The target is a RidA family protein from Actinomycetes, possibly one domain of a longer chain, and the binder is a nanobody; residues in both are numbered sequentially along the chains shown.

Target: MNRFQQPEGLPPANGYSHVVSFSGTLVAVSGQIPMDANGQVVGADDPAEQIRQVFRNLGVALSAAGSDFTRIVKLTIYLTDMDDLSVFRKVRDEYLDPAAPPASSLIQVKGLVNPLFRVEIDALAVI

Starting nanobody: DVQLQASGGGSVQAGGSLRLSCVASQNTSSFDLVGWYRQVPGSQRERVALIFLDYINYAGSVEGRFTISRDNAKNSIYLQMNNLKPEDSAVYYCRATGRGLYWGQGTQVTVSS

Backbone model:
């Protein structure tokens, strides 16, 4: 896996790599939501706890496929409120290495399947 | 602020064994992810073994030869390395995640043929 954080000719990257090239077995992780294994919403009024639960769910999914957080090639992040951007970045850095970030798309959406959800994240990874 | 101290590296003949230890400065029971990575000069760090929650994952090249474990009473993470090969020569790093991402200092493993 090769990470091209700031190729010449692209705008400044902020917390992501512009390009990640990879080979091997591809792992696609469905969008994770702030629910625990019992189906309970975690952090209904706490965006940081919602984001932590989503990252824990990503970790479970990756681990089940024999992958891990260092093998993520791309994240797609859906936020319902852009005021959560700074807390998203803080929690992301608890799980991902800031020196080796994945590719990323971060998008504000009008809503998610449950109005209590502030965040959903899917991932593309390799083994 | 968590500090991780890795130790137990050294030189060994092919077929030998080593046990790496990683001691955390605070209780490891709060960590969601603990594990060992290794790096050869000029390459990226590669996963060796992980414990994430109840999941244990090994790199294919070490499966059946290496065993990861944790002892939360001693704030420690271990890597038992058996049947070592020259290809296992690298700097080994321990890692933990739990309200932050923490890396230990590397410990060198050298396996001679």
């Amino acid at each position: 896996m090769n990470r091209f954080q700031q190729p010449e000719g692209l705008p400044p990257a902020n917390g992501y790599s512009h390009v990640v090239s990879f080979s091997g077995t591809l792992v696609a992780v469905s969008g994770q939501i702030p629910m625990d294994a019992n189906g309970q919403v975690v952090g209904a009024d706490d965006p940081a706890e919602q984001i932590r639960q989503v990252f824990r769910n990503l970790g479970v999914a990756l681990s089940a496929a024999g992958s891990d957080f260092t093998r993520i090639v791309k994240l797609t992040i859906y936020l319902t409120d852009m005021d959560d951007l700074s807390v998203f970045r803080k929690v992301r850095d608890e799980y991902l290495d800031p020196a080796a970030p994945p590719a990323s798309s971060l998008i504000q959406v009008k809503g998610l399947v449950n109005p209590l959800f502030r965040v959903e994240i899917d991932a593309l990874a390799v083994i | 602020d968590v500090q991780l101290q890795a130790s137990g590296g050294g030189s060994v003949q092919a077929g030998g064994s080593l046990r790496l230890s990683c001691v955390a400065s605070q209780n490891t029971s709060s960590f969601d992810l603990v594990g060992w990575y290794r790096q050869v000069p000029g390459s990226q760090r590669e996963r060796v073994a992980l414990i994430f929650l109840d999941y244990i994952n090994y790199a294919g090249s070490v499966e059946g030869r290496f065993t990861i474990s944790r002892d939360n009473a001693k704030n420690s993470i271990y890597l038992q390395m058996n049947n070592l090969k020259p290809e296992d020569s690298a700097v080994y790093y321990c890692r933990a995640t739990g309200r932050g991402l923490y890396w230990g200092q590397g410990t060198q493993v050298t396996v001679s043929s």

Every structure and every outcome here is a prediction model's opinion of the interface; nothing was measured at the bench.

The first design was F52L/Y55R, two replacements in CDR2. In the parent, F52 lay against R56, G59, V60 and F69 of the target, and Y55 against target V60 and S63. F52L/Y55R was predicted to strengthen binding to the target by a large margin, and it became the new parent. L52 kept only G59 and V60, and R55 kept V60. Nearby, binder L33 now met target F69, L53 met R56 and Y37 met D68, while T97 lost Y95. The smaller leucine may have left room for its neighbours to share this surface, though the two replacements were not separated.

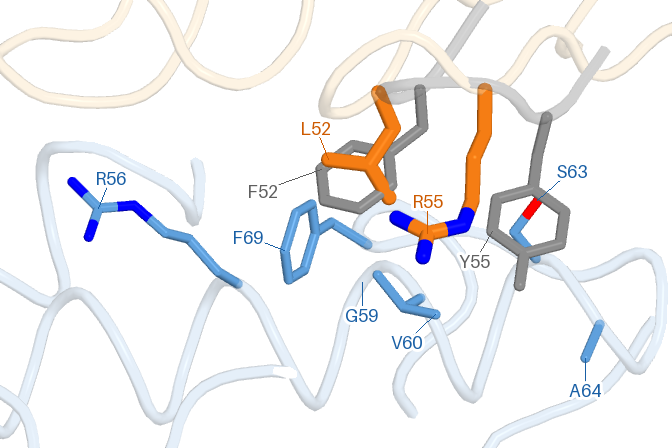
Close-up of F52L/Y55R, with the old side chains in gray, the new ones in orange and target residues R56, G59, V60, S63, A64 and F69 in blue. The close-ups each come from a single predicted structure, whose polar contacts are dashed; the text follows the consensus of the predictions, so the two can differ.

The next design was T97R/G98N/L101M, all in CDR3. T97 made light contact with target E94 and Y95, G98 shared a backbone-to-backbone hydrogen bond with E94, and L101 rested on E94, Y95, L96 and D97. T97R/G98N/L101M made predicted binding much weaker, and the parent was kept. The model could not place this variant reliably, so there are no new contacts to compare. An added positive charge near acidic E94 would seem favorable, so charge does not explain the loss.

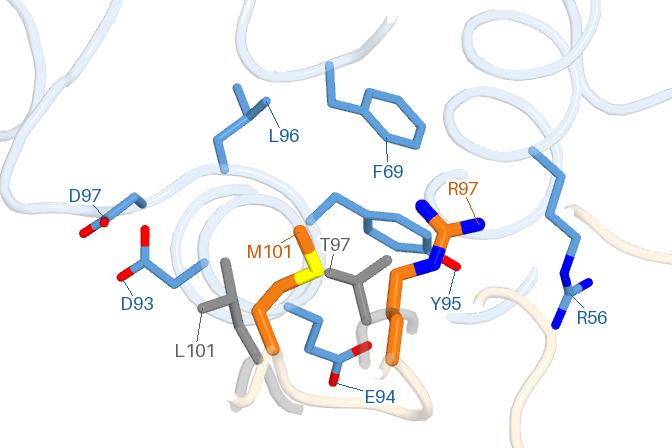
Close-up of L101M and T97R laid onto the parent's pose, near target residues R56, F69, D93, E94, Y95, L96 and D97.

R99E/G100K also changed CDR3. R99 formed a salt bridge with target E49, lay against R52 with like charges close at R52 and R56, and made a hydrogen bond to E94 through its own backbone. G100 touched E94 only lightly. Relative to the parent, the predicted affinity of this binder was lowered, and the parent stood. E99 had only slight contact with target K90 and E94, and K100 with D93 and E94. T97 gained firmer contact with E94 and Y95, but G98 lost its hydrogen bond to E94. Reversing the charge at 99 removed the attraction to E49, which probably contributed.

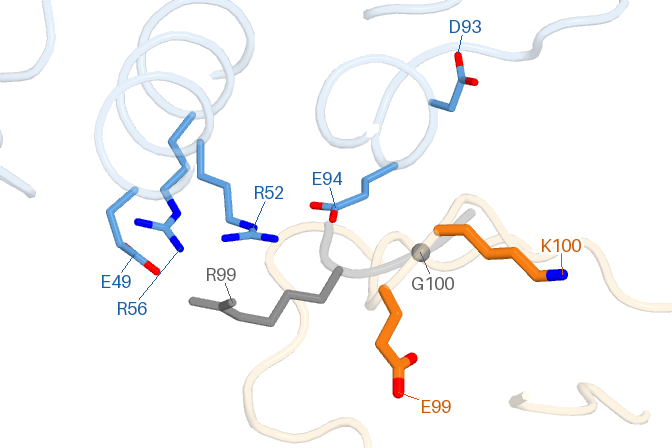
Close-up of R99E/G100K, with target residues E49, R52, R56, D93 and E94.

T97D/G100H returned to two positions whose parent residues, T97 and G100, both made light contact with target E94; T97 also touched Y95. Adding T97D/G100H to the binder was expected to make binding much weaker, so neither replacement was carried forward. No dependable placement came out of the model. A negative charge at 97, close to acidic E94, may have been repelled, but the histidine at 100 could have contributed as well.

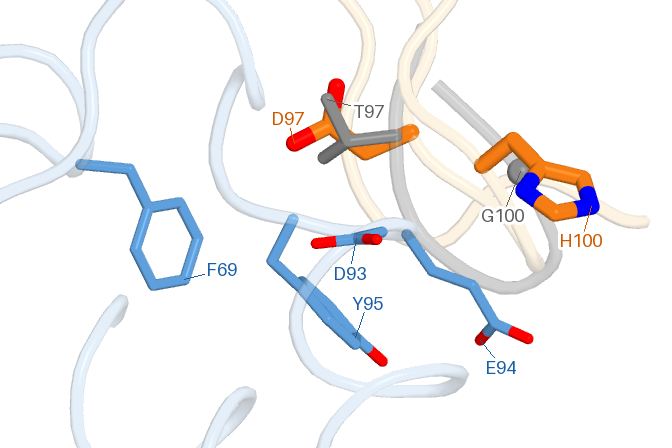
Close-up of T97D/G100H laid onto the parent's pose, with target residues F69, D93, E94 and Y95.

T28I/T97I/G98F combined one CDR1 replacement with two in CDR3. T28 had no steady contact with the target, T97 lightly touched E94 and Y95, and G98 held its backbone hydrogen bond with E94. The predicted interface was likely better than the parent's, and T28I/T97I/G98F became the new parent. I97 now lay against target F69 and Y95. I28 and F98 had no steady contact, and the G98 hydrogen bond was gone, as were those from R95 to the backbone of Y95 and from the backbone of R99 to E94. Isoleucine's greasier side chain probably suits the two aromatic residues, but the other two replacements cannot be ruled out as contributors.

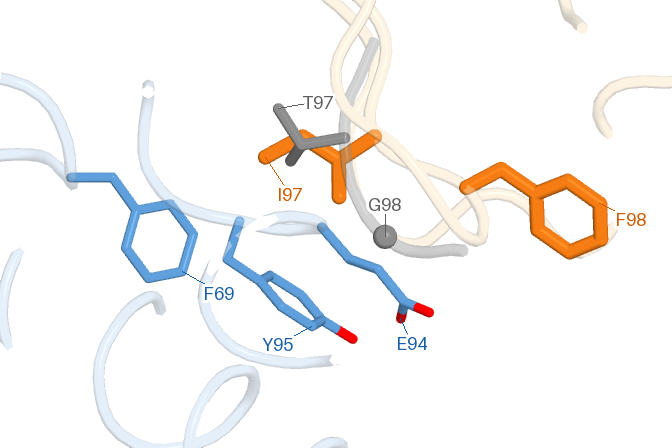
Close-up of T97I/G98F, with target residues F69, E94 and Y95.

D32T/L101Y paired CDR1 with CDR3. D32 formed a salt bridge with target R56 and a hydrogen bond to Y95, and L101 lay against L96. Predicted affinity for the target after D32T/L101Y: much reduced, with the parent retained. The model reached no firm arrangement for the pair. Threonine carries no charge, so it could not replace the salt bridge to R56, a likely part of the loss.

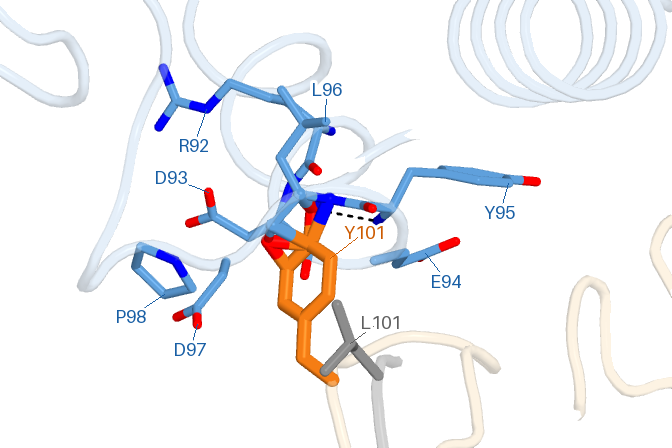
Close-up of L101Y, with target residues R92, D93, E94, Y95, L96, D97 and P98.

N57T/I97V made two modest changes. N57 in CDR2 contacted target S63, and I97 contacted F69 and Y95. N57T/I97V was predicted to weaken binding to the target, and the parent was left unchanged. T57 still met S63, whereas V97 kept Y95 but lost F69. Valine is one carbon shorter than isoleucine, which may be why it covered less of the aromatic surface.

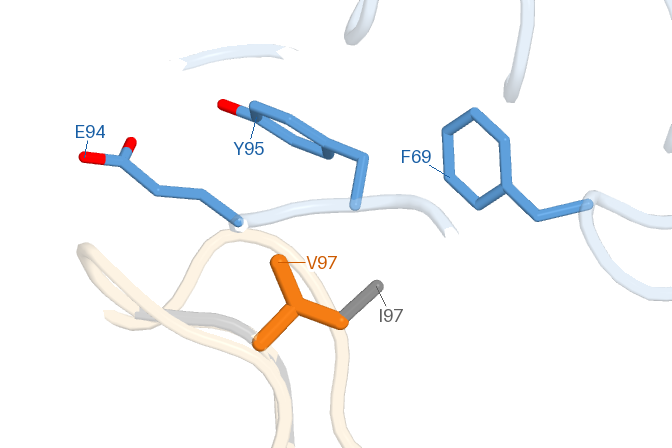
Close-up of I97V, with target residues F69, E94 and Y95.

L52Y/G100F/L101V put aromatic residues at two positions and trimmed a third. L52 sat on target G59 and V60, G100 lightly touched E94, and L101 met L96. L52Y/G100F/L101V made predicted binding much weaker, and all three were dropped. No trustworthy pose emerged. Tyrosine may be too bulky or too polar for the G59 and V60 surface, though the CDR3 changes are equally open to blame.

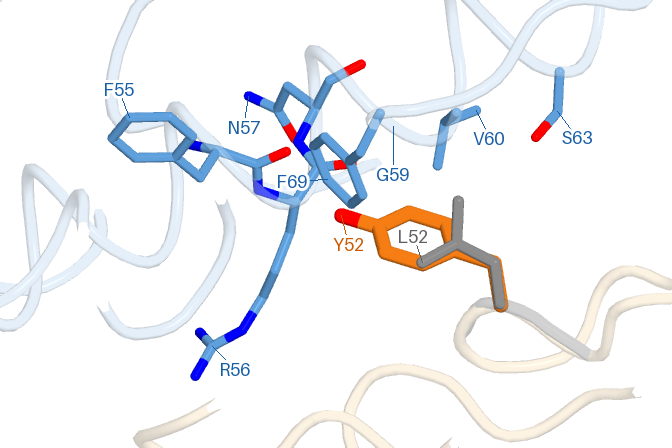
Close-up of L52Y laid onto the parent's pose, with target residues F55, R56, N57, G59, V60, S63 and F69.

L33Y/L53P replaced two leucines, L33 in CDR1 against target F69 and L53 in CDR2 against R56. Relative to the parent, the modelled affinity was greatly lowered, and both leucines were kept. The variant's contacts were left unresolved. Proline restricts the backbone, which may have disturbed CDR2, but the tyrosine was not tested apart from it.

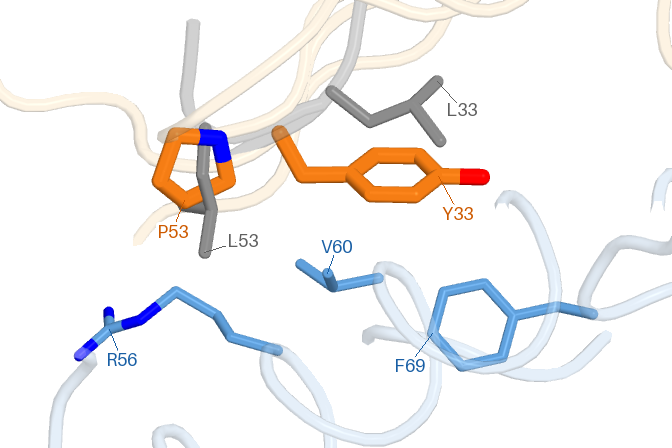
Close-up of L33Y/L53P, with target residues R56, V60 and F69.

L53S/I97P/L101W reached across CDR2 and CDR3. L53 contacted target R56, I97 contacted F69 and Y95, and L101 contacted L96. Adding L53S/I97P/L101W was expected to make binding much weaker, and the parent carried on. The model gave no settled position for any of the three. Serine is smaller and more polar than leucine, so it probably offered less nonpolar surface, but the result belongs to the set.

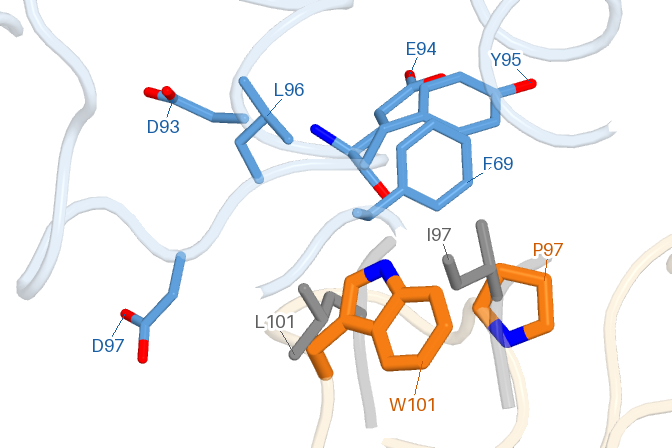
Close-up of L101W and I97P laid onto the parent's pose, with target residues F69, D93, E94, Y95, L96 and D97.

L53D/N57Q/G100N introduced polar or charged side chains at three positions. L53 lay on target R56, N57 on S63, and G100 lightly touched E94. The predicted interface was likely much worse than the parent's, which remained in place. Confidence in the pose was too low to read contacts from it. An aspartate near target R56 might have been expected to help, so simple charge matching does not explain the outcome.

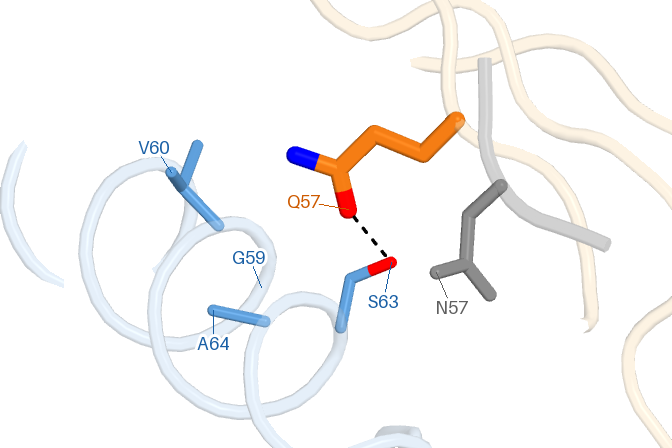
Close-up of N57Q, with target residues G59, V60, S63 and A64.

L33G/G100Y removed one side chain and added another. L33 contacted target F69, while G100 had slight contact with E94. Predicted affinity for the target after L33G/G100Y: much reduced, and the parent held. The model was unsure where this variant sits. Glycine has no side chain with which to cover F69, which may account for part of the drop.

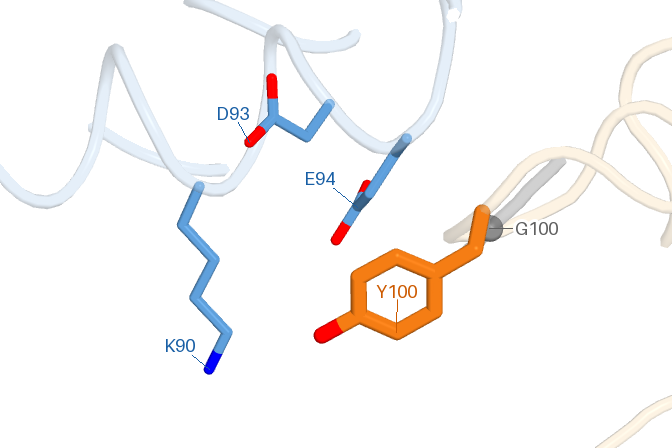
Close-up of G100Y laid onto the parent's pose, with target residues K90, D93 and E94.

L52W/R55N changed two CDR2 residues that both met target V60, L52 also touching G59. L52W/R55N was predicted to weaken binding to the target by a large margin, and the parent was retained. W52 actually gained contacts: it lay against R56, G59, V60, F69 and Y95 and made a hydrogen bond to the backbone of R56. N55 only grazed V60. Binder L33 and I97 both lost F69, while L101 gained E94, Y95 and D97. The large tryptophan may have displaced those neighbours, so more contacts at one position did not mean a better interface.

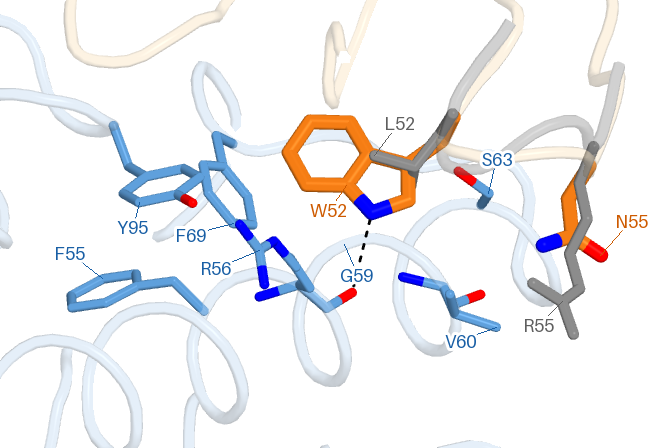
Close-up of L52W/R55N, with target residues F55, R56, G59, V60, S63, F69 and Y95.

D32F/N57H replaced D32, with its salt bridge to target R56 and hydrogen bond to Y95, and N57, which met S63. D32F/N57H made predicted binding much weaker, and neither change was kept. The modelled complex was too uncertain to interpret. Phenylalanine has no charge to pair with R56, a plausible reason for much of the loss.

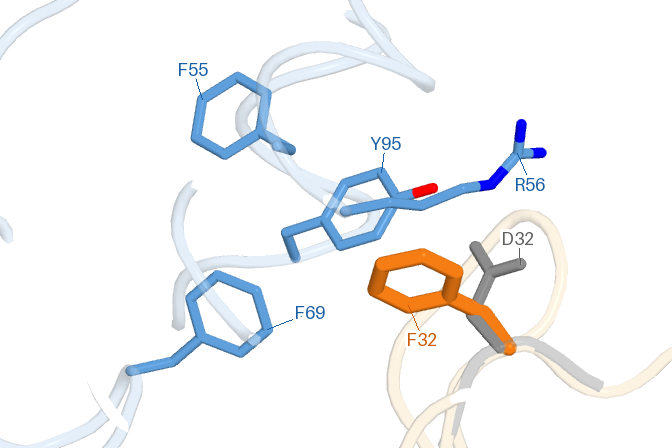
Close-up of D32F laid onto the parent's pose, with target residues F55, R56, F69 and Y95.

D32Y/L52M/L53V changed D32, paired with target R56 and bonded to Y95, together with L52 on G59 and V60 and L53 on R56. Relative to the parent, the predicted affinity was greatly lowered, and the parent stayed. The pose could not be pinned down. Tyrosine can form hydrogen bonds but lacks aspartate's negative charge, which may matter beside R56; the shares of methionine and valine remain unknown.

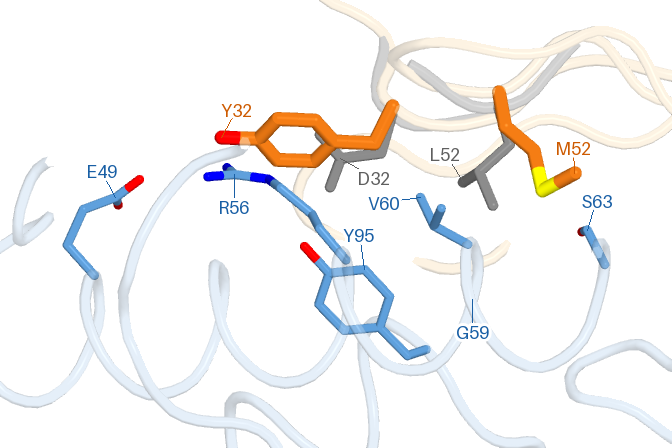
Close-up of D32Y/L52M laid onto the parent's pose, with target residues E49, R56, G59, V60, S63 and Y95.

D32L/L101N exchanged a charged residue for a greasy one and a greasy residue for a polar one. D32 held target R56 and Y95, and L101 lay against L96. Adding D32L/L101N was expected to make binding much weaker, and the parent was preserved. The model offered no convincing placement. Leucine cannot form the salt bridge to R56, and that probably hurt, although N101 may also have done so.

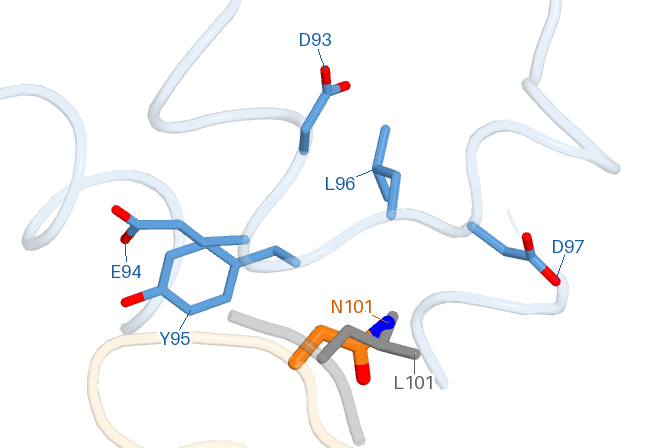
Close-up of L101N, with target residues D93, E94, Y95, L96 and D97.

R55K/R99H altered two arginines. R55 contacted target V60, while R99 formed the salt bridge with E49 and lay against R52. The predicted interface was likely worse than the parent's, and both arginines stayed. K55 had no steady contact. H99 kept its contact with R52 and gained a hydrogen bond to it, but lost the salt bridge to E49. Histidine is less reliably charged than arginine, which may explain that loss.

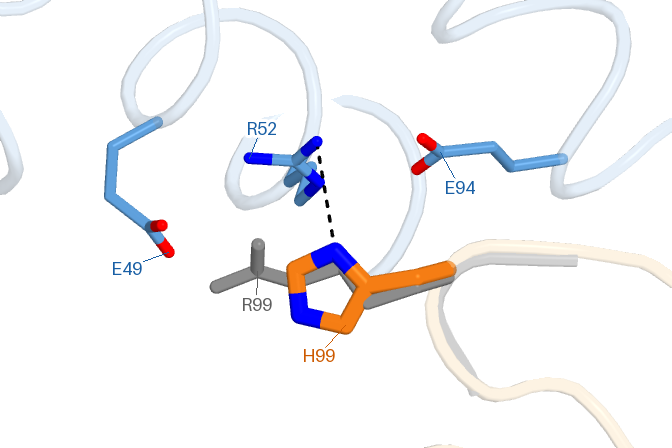
Close-up of R99H, with target residues E49, R52 and E94.

L52F/L53F/R99I replaced two CDR2 leucines and a CDR3 arginine. L52 met target G59 and V60, L53 met R56, and R99 was paired with E49 and lay against R52. Predicted affinity for the target after L52F/L53F/R99I: much reduced, and the parent was unchanged. No reliable contacts could be assigned. Isoleucine has no charge for E49, a likely contributor, though the two phenylalanines were not tested separately.

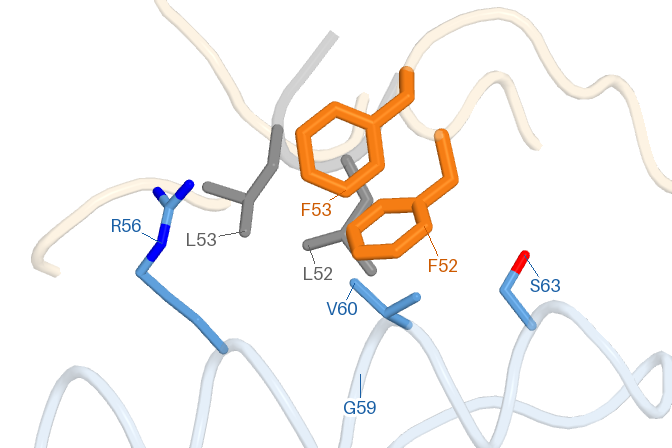
Close-up of L52F/L53F, with target residues R56, G59, V60 and S63.

The best design overall was therefore the starting nanobody with F52L/Y55R and T28I/T97I/G98F, predicted to bind far better than the start.

Final nanobody: DVQLQASGGGSVQAGGSLRLSCVASQNISSFDLVGWYRQVPGSQRERVALILLDRINYAGSVEGRFTISRDNAKNSIYLQMNNLKPEDSAVYYCRAIFRGLYWGQGTQVTVSS

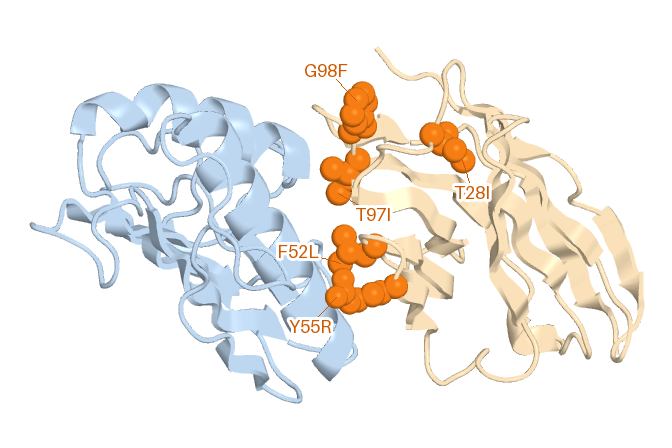
The whole final complex, with the target in pale blue, the binder in pale orange and the side chains that differ from the start as orange spheres.

For this target, the predictions favor a binder with charged residues placed around a compact greasy center. Position 32 seems to need a negative charge for target R56: aspartate stayed, and designs with threonine, phenylalanine, tyrosine or leucine there all fell far behind. Position 99 seems to need a positive charge for target E49; glutamate, histidine and isoleucine all came in losing designs.

Between them, leucine is favored at 52, against G59 and V60, and at 33 and 53, against F69 and R56. Larger aromatics at 52 are best avoided, even when they add contacts. Isoleucine is favored at 97, against F69 and Y95; valine covered less, and arginine, aspartate and proline fared badly in combination. Leucine at 101 and glycine at 100 also survived every replacement tried, as did asparagine at 57 and, once introduced, arginine at 55. Binder Y37 and R47, which meet target D68, were never varied, so their importance is only suggested by their contacts.

Since every design changed at least two residues, these preferences are inferences about positions, not isolated effects.